# Designing a minibinder against a nuclear transport factor 2 family protein

The target is a nuclear transport factor 2 family protein from Actinomycetes.

Target sequence: MAEVQTAYRELYEAMVAADTTRLDALLDESFTLTHMTGLVQPKRDWLAAIASGQMRYHATQEASVRVKVSGEQAQLVGQNHTDATIYGSHAVWPLQLTIDYAERGRQWIALNAVATTF

Starting binder sequence: SEEFEEIKEEWEEILEERAAKNAKFIMRQYKSGNKEQAEKMARALLNIAREMGDERGVKTFKKLLRILDKLAKNPELAEELFEVFFQ

A model of the two together, with the target as the first chain:
């Protein structure tokens, strides 16, 4: 049984690889990403933006991960310095992701993610 | 001052938005002396909001950029804002 931290690292590996097939498997069908702007983006649109290169994650360095598990649910707060070009804006983002996870079939699936800074 | 009250009102409006945490981070970067980084991040988030069709985000980050411009032109306003909101 995978740890929630392992699911988080797999998520980032898929993001950096632009591996939308792998991302699709890690994300709930109703998954949303809330951007630092506050906009809520559906899974389909986020994956399309990654596939098209509008959201390109070049590399990441993990700074902190905190996890709280309650039964088949968990919340993870991950803080990474993420080198990314997002709709043409290139930076090393101090990117905090707050992710709600649900355990399904011995796997932790991301239900939503909220992006903020740290 | 009358100019400060205008800045204070705009900042209070930003604090009511979903992006408030990120706007506060940007202002803290400005306060710490990383002024170019703060402006760059605000412009990047404005650009991202425009590209995504995020009208609320566009309004928020245009307002933030207006505030940052005024603070750059008048350091006394910056000190007042920091005293009120960033203790």
């Amino acid at each position: 049984m995978a740890e929630v931290q392992t699911a988080y690292r797999e998520l980032y590996e898929a993001m950096v690889a632009a591996d939308t097939t792998r991302l699709d498997a890690l994300l709930d069908e109703s998954f949303t990403l809330t951007h630092m702007t506050g906009l809520v983006q559906p899974k389909r649109d986020w994956l399309a933006a990654i596939a098209s290169g509008q959201m390109r994650y070049h590399a990441t360095q993990e700074a902190s991960v905190r996890v709280k598990v309650s039964g088949e649910q968990a919340q993870l707060v991950g803080q990474n310095h993420t080198d990314a070009t997002i709709y043409g804006s290139h930076a090393v983002w101090p990117l905090q992701l707050t992710i709600d996870y649900a355990e399904r079939g011995r796997q932790w699936i991301a239900l939503n993610a909220v992006a903020t800074t740290f | 001052s009358e100019e400060f009250e205008e800045i204070k009102e705009e900042w209070e409006e930003i604090l009511e938005e979903r992006a408030a945490k990120n706007a506060k981070f940007i202002m803290r970067q400005y306060k710490s002396g990383n002024k170019e980084q703060a402006e760059k991040m605000a412009r990047a988030l404005l650009n991202i909001a425009r590209e995504m069709g995020d009208e609320r985000g566009v309004k928020t980050f245009k307002k933030l950029l207006r505030i940052l411009d005024k603070l750059a032109k008048n350091p006394e306003l910056a000190e007042e804002l920091f005293e009120v909101f960033f203790q």

All structures here are computer models, and every binding outcome is a prediction drawn from them, not a measurement.

## Helices 2 and 3 and their flanking loops

What happens when two binder charges are reversed by Lys21Glu + Glu51Lys? Lys21, in helix 2, touches the target's Thr116, and Glu51, in helix 3, lies against its Tyr87. Predicted affinity increases. Glu21 has no lasting target contact, Lys51 stays on Tyr87, and the binder gains contacts with target Val40 and Thr37. Lysine may suit the aromatic ring better, though neither mutation is tested alone. This becomes the working design, the basis for comparison until something outperforms it.

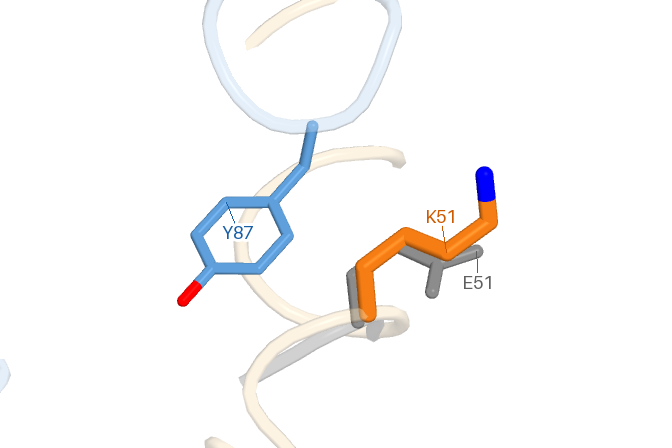
Glu51Lys beside target Tyr87, with the old side chain gray, the new one orange and target residues blue. These views use one predicted model apiece and draw its polar contacts as dashes; some don't hold up in repeat predictions, and the text doesn't count them.

Can a ring replace a flexible chain in Met41His? The helix 3 methionine reaches target Pro94 and Thr117. The design comes out far behind in the prediction. His41 meets target Trp93 instead, and binder residues 45 and 49 lose target Thr37. A stiff, polar ring probably fits less well than pliable methionine.

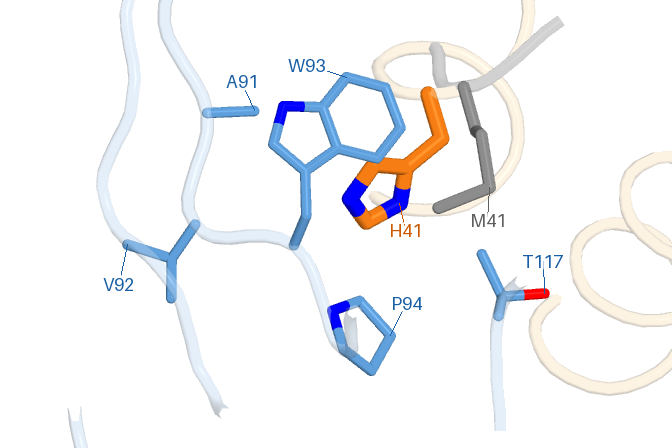
Met41His near target Trp93, Pro94 and Thr117.

What about Ala44Ser + Asp54Glu? Ala44 only grazes target Ser89 and Trp93, while Asp54, in the loop after helix 3, hydrogen-bonds to target Thr37 and touches Leu39. The pair is expected to hurt. Ser44 remains marginal, and Glu54 keeps Leu39 but loses the bond. Glutamate may be too long, although serine could share the blame.

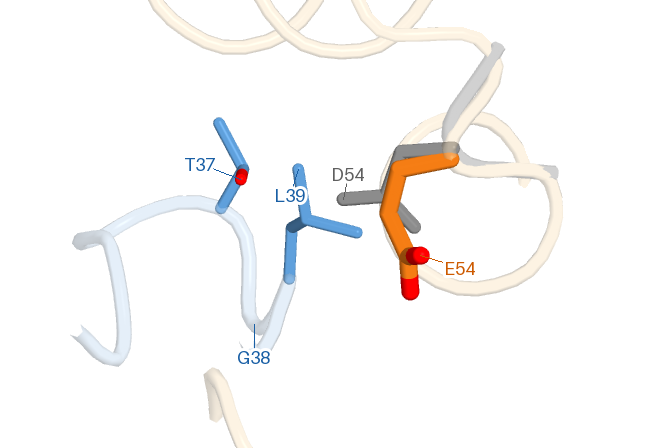
Asp54Glu near target Thr37 and Leu39.

How much does one carbon matter in Ile48Val? This helix 3 isoleucine contacts target Thr37, Ile86, Ser89 and Trp93. Predicted affinity decreases. Valine retains only Thr37 and Ile86, suggesting that the site needs isoleucine's reach.

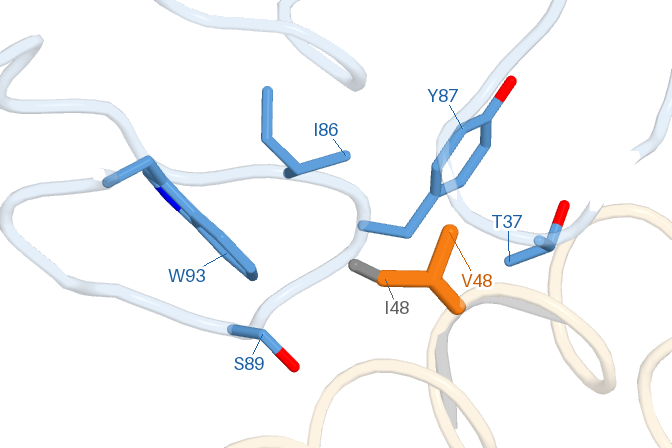
Ile48Val among target Thr37, Ile86, Ser89 and Trp93.

Where does Arg18Glu + Phe25Tyr lead? Arg18, in the loop before helix 2, touches target Thr34, Gly38 and Val40 and hydrogen-bonds to the Gly38 backbone. Phe25 rests against target Thr117 and Phe118. By the model, this design is less likely to bind. Tyr25 keeps both partners and adds Pro94, but Glu18 merely touches Gly38. Losing arginine's reach and bond is a plausible cause, though the effects cannot be separated.

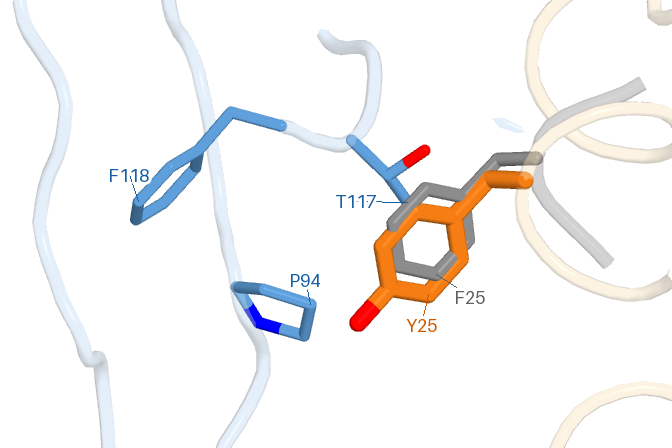
Phe25Tyr beside target Pro94, Thr117 and Phe118.

Is there room for Ala49Thr? The helix 3 alanine sits against target Thr37. The predicted effect is negative. Thr49 keeps that contact, but binder Leu45 and Ile48 both lose it, as though the branched side chain crowds its neighbors away.

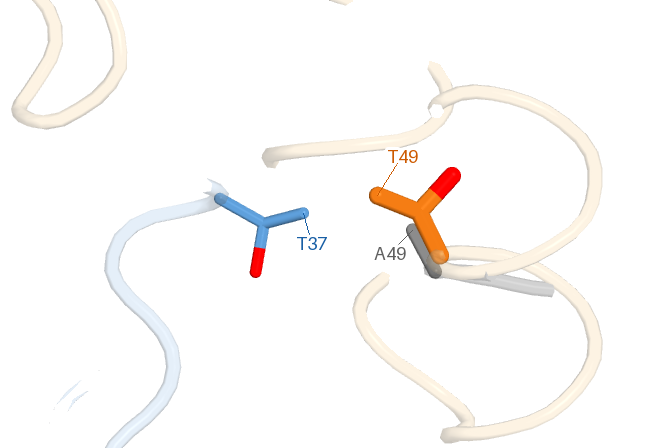
Ala49Thr beside target Thr37.

What if two hydrophobic residues turn polar in Met41His + Ile48Thr? Met41 covers target Pro94 and Thr117, and Ile48 spans Thr37, Ile86, Ser89 and Trp93. Predicted affinity falls steeply. His41 just brushes Trp93 and Thr117, and Thr48 holds only Thr37. Much nonpolar packing is gone, but Met41His alone already carries a large predicted penalty, so threonine's share is unclear.

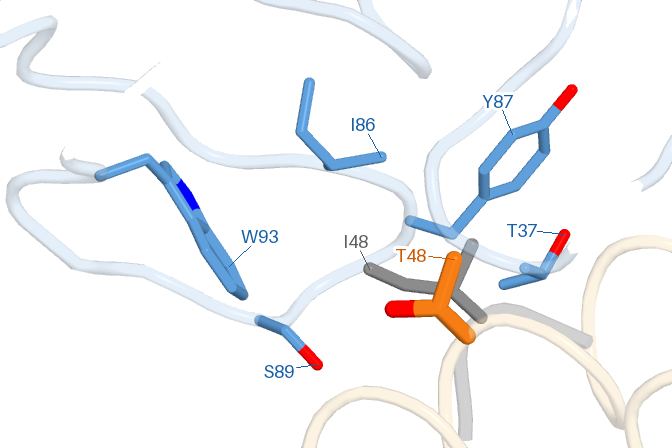
Ile48Thr near target Thr37, Ile86, Ser89 and Trp93.

How do longer side chains fare in Leu45Met + Ile48Tyr? Leu45 touches target Met36 and Thr37, one helical turn from Ile48 and its hold on Thr37, Ile86, Ser89 and Trp93. The pair is expected to hurt badly. The model cannot place the binder reliably, so there are no new contacts to interpret. Tyrosine may be too bulky, but that remains a guess.

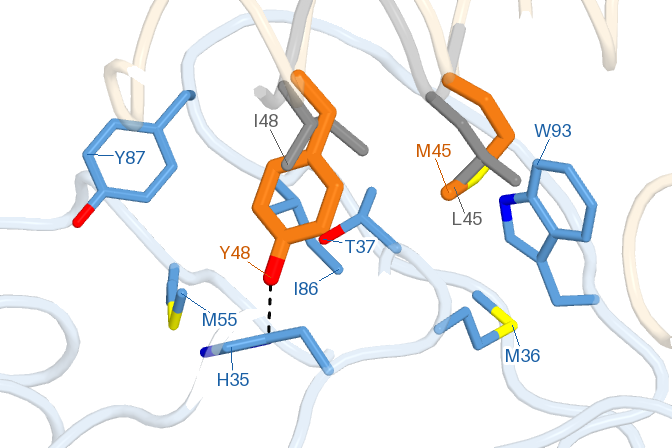
Leu45Met + Ile48Tyr near target Met36, Thr37, Ile86 and Trp93.

## Around the target's Met36–Thr37 and Tyr87 loops

What does a hydroxyl bring in Ala19Thr? This binder loop alanine touches target Thr37. Predicted affinity is essentially unchanged. Thr19 keeps the contact and adds a hydrogen bond to the target's Met36 backbone, which perhaps only repays the cost of shedding water.

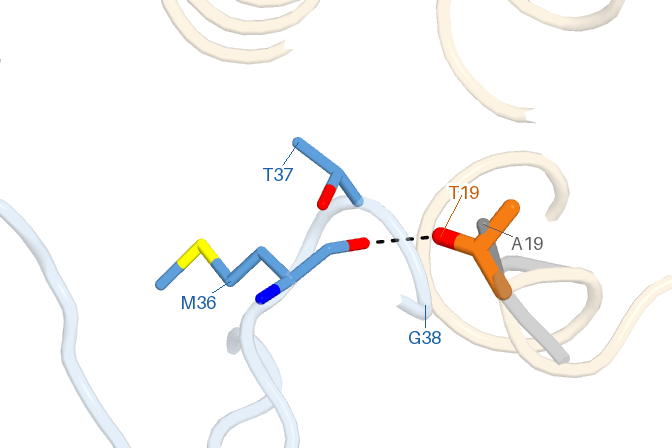
Ala19Thr beside target Met36 and Thr37.

Do branched hydrophobic residues suit Ala19Val + Met41Ile? Ala19 meets target Thr37, and Met41 meets Pro94 and Thr117. The design falls well behind in the prediction. Val19 still touches Thr37, but Ile41 has no steady partner, and a new bond from binder Lys51 to the target's Tyr87 backbone does not compensate. Since position 19 tolerates similarly shaped threonine, suspicion falls on the loss of methionine.

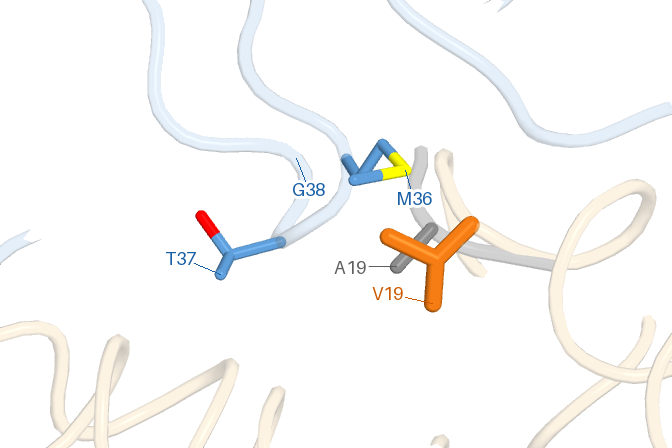
Ala19Val near target Met36 and Thr37.

What comes of trading polar bonds for a ring in Asn47Phe? The helix 3 asparagine hydrogen-bonds to target Ser89 and the Tyr87 backbone. The prediction hardly moves. Phe47 gives up both bonds and lies against target Gly88, so either the new packing offsets them or they contribute little.

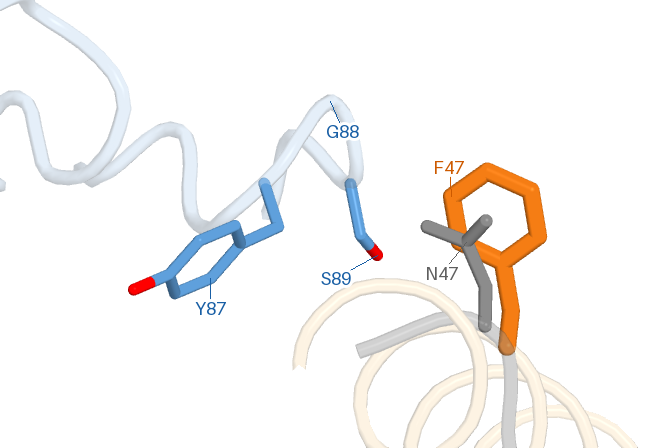
Asn47Phe beside target Tyr87, Gly88 and Ser89.

How does Leu45Met + Asp54Thr play out? Leu45 contacts target Met36 and Thr37, while Asp54 bonds to Thr37 and touches Leu39. Predicted affinity drops. Met45 exchanges Thr37 for Trp93, Thr54 keeps only Leu39, and binder Phe61 also leaves Thr37. A looser grip on that threonine may be the cause, with neither mutation singled out.

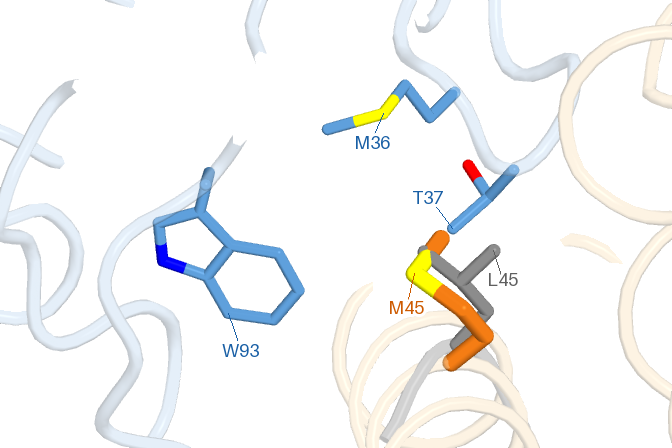
Leu45Met near target Met36, Thr37 and Trp93.

What follows from Asn22Val? This helix 2 asparagine hydrogen-bonds to the backbones of target Met36 and Thr117 and touches Met36 and Thr116. Predicted affinity increases sharply, making this the working design. Val22 contacts only Met36, and the binder shifts position. Its Gln37 now touches target Ala91 and bonds to the Val92 backbone, while its Lys40 backbone bonds to target Ser89. Binder Arg18, Phe25 and Met41 lose target Val40, Phe118 and Pro94, respectively. Valine plausibly suits the nonpolar methionine, and giving up asparagine's bonds may free the binder to settle more favorably.

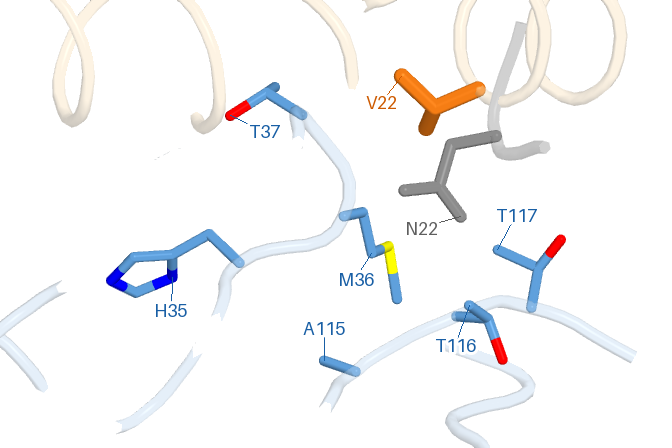
Asn22Val near target Met36, Thr116 and Thr117.

## The Arg18 loop, helix 3 and the outer helices

What does Arg18Pro + Phe85Tyr do? Arg18 now lies against target Thr37 and Gly38, bonding to the Thr37 backbone, while Phe85, in helix 5, has no regular target contact. The predicted effect is negative. Pro18 only skims target residues 36 to 38, and Tyr85 stays out of contact, which points tentatively to proline.

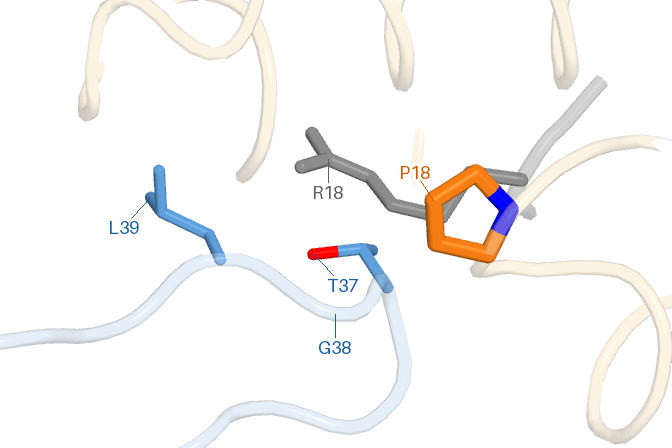
Arg18Pro near target Thr37 and Gly38.

And Phe85Tyr by itself? The phenylalanine lies outside the interface. The design comes out level in the prediction. Tyrosine finds no partner either, so its hydroxyl apparently matters little.

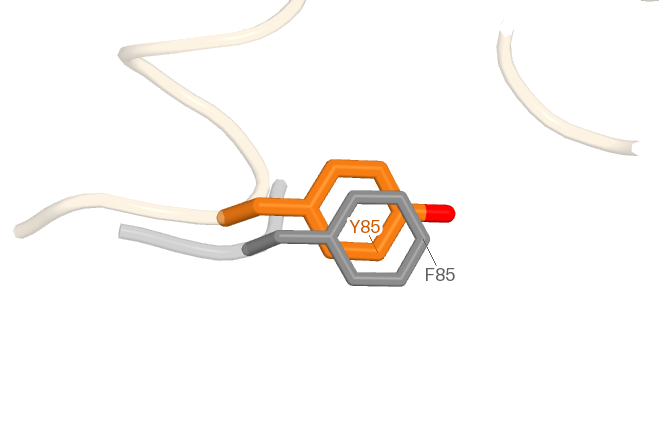
Phe85Tyr, with no target residue close enough to draw.

How is Ala49Ser received? In the shifted complex, Ala49 makes only glancing contact with target Leu39. The mutation is expected neither to help nor to hurt. Ser49 brushes target Thr37 and Leu39. It may be small enough to avoid crowding, though threonine was tried in a different binding position.

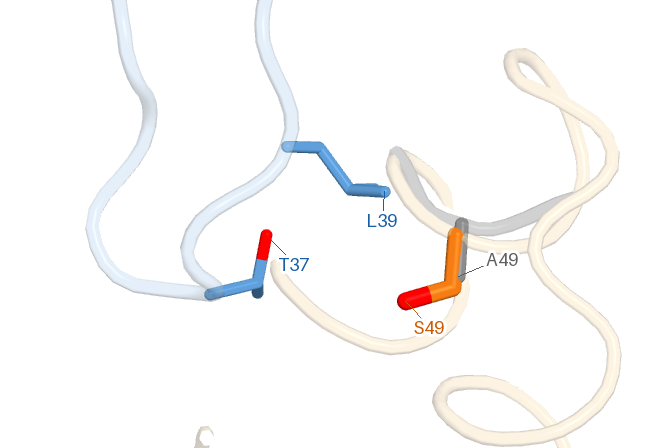
Ala49Ser near target Thr37 and Leu39.

What does Arg18Pro do alone? It again replaces the arginine that bonds to the target's Thr37 backbone and touches Gly38. By the model, binding becomes less likely. Proline makes only faint contact, binder Lys40 loses target His90, and binder Leu45 loses Thr37. Proline cannot donate a hydrogen bond, which likely explains the paired result too.

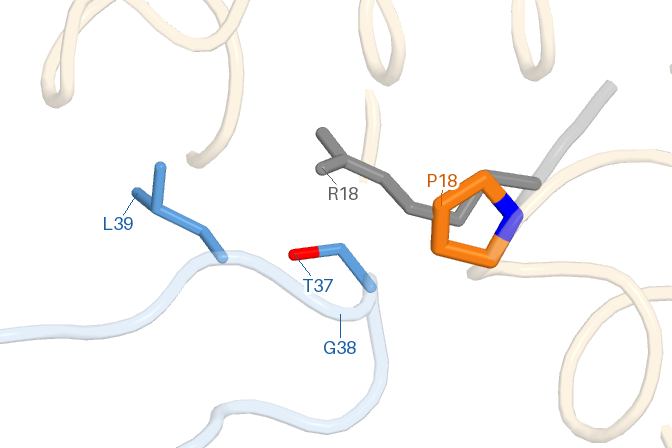
Arg18Pro beside target Thr37, Gly38 and Leu39.

What about Phe4Leu + Ala49Ser? Phe4, in helix 1, has no steady target contact, and Ala49 grazes target Leu39. Predicted affinity stays about the same. Leu4 remains out of contact and Ser49 lightly meets target Thr37 and Leu39, so both positions seem peripheral.

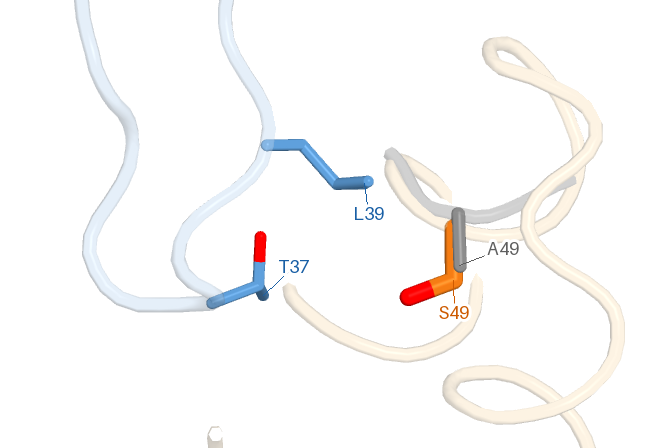
Ala49Ser next to target Thr37 and Leu39.

## The whole interface

The best design carries Lys21Glu + Asn22Val + Glu51Lys. It comes out far ahead of the start in the prediction, with a confidently modeled interface.

Final binder sequence: SEEFEEIKEEWEEILEERAAEVAKFIMRQYKSGNKEQAEKMARALLNIARKMGDERGVKTFKKLLRILDKLAKNPELAEELFEVFFQ

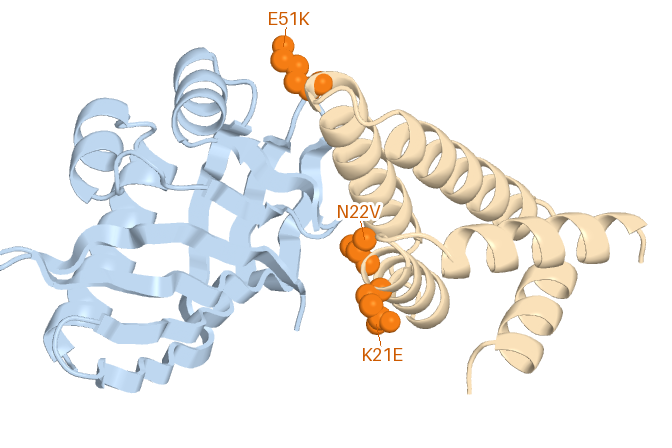
The final complex, with the target pale blue, the binder pale orange and side chains that differ from the start as orange spheres.

What does this target want from a binder? The predictions favor nonpolar coverage of its Met36–Thr37 loop and the region from Ile86 to Pro94. Binder position 22 does best with valine against target Met36, the clearest single gain. Helix 3 carries much of the interface, with flexible Met41 on target Trp93, Leu45 on Thr37 and Trp93, and Ile48 on His35, Ile86 and Tyr87.

Around that core, the predictions favor a long hydrogen-bond donor, arginine, at binder position 18, and the modeled complex has Gln37 bonding to the target's Val92 backbone. Lys51 against target Tyr87 and Asp54 against Leu39 are worth keeping, though the evidence comes from paired mutations. Binder positions 4, 19, 47 and 85 tolerate some change, and 49 appears to prefer a small residue.

The predictions argue against proline at 18, histidine and probably isoleucine at 41, a shorter and possibly a much bulkier residue at 48, and threonine at 49, although most of these were tried before the binder shifted. Against this target, they appear to reward side-chain fit more than added hydrogen bonds.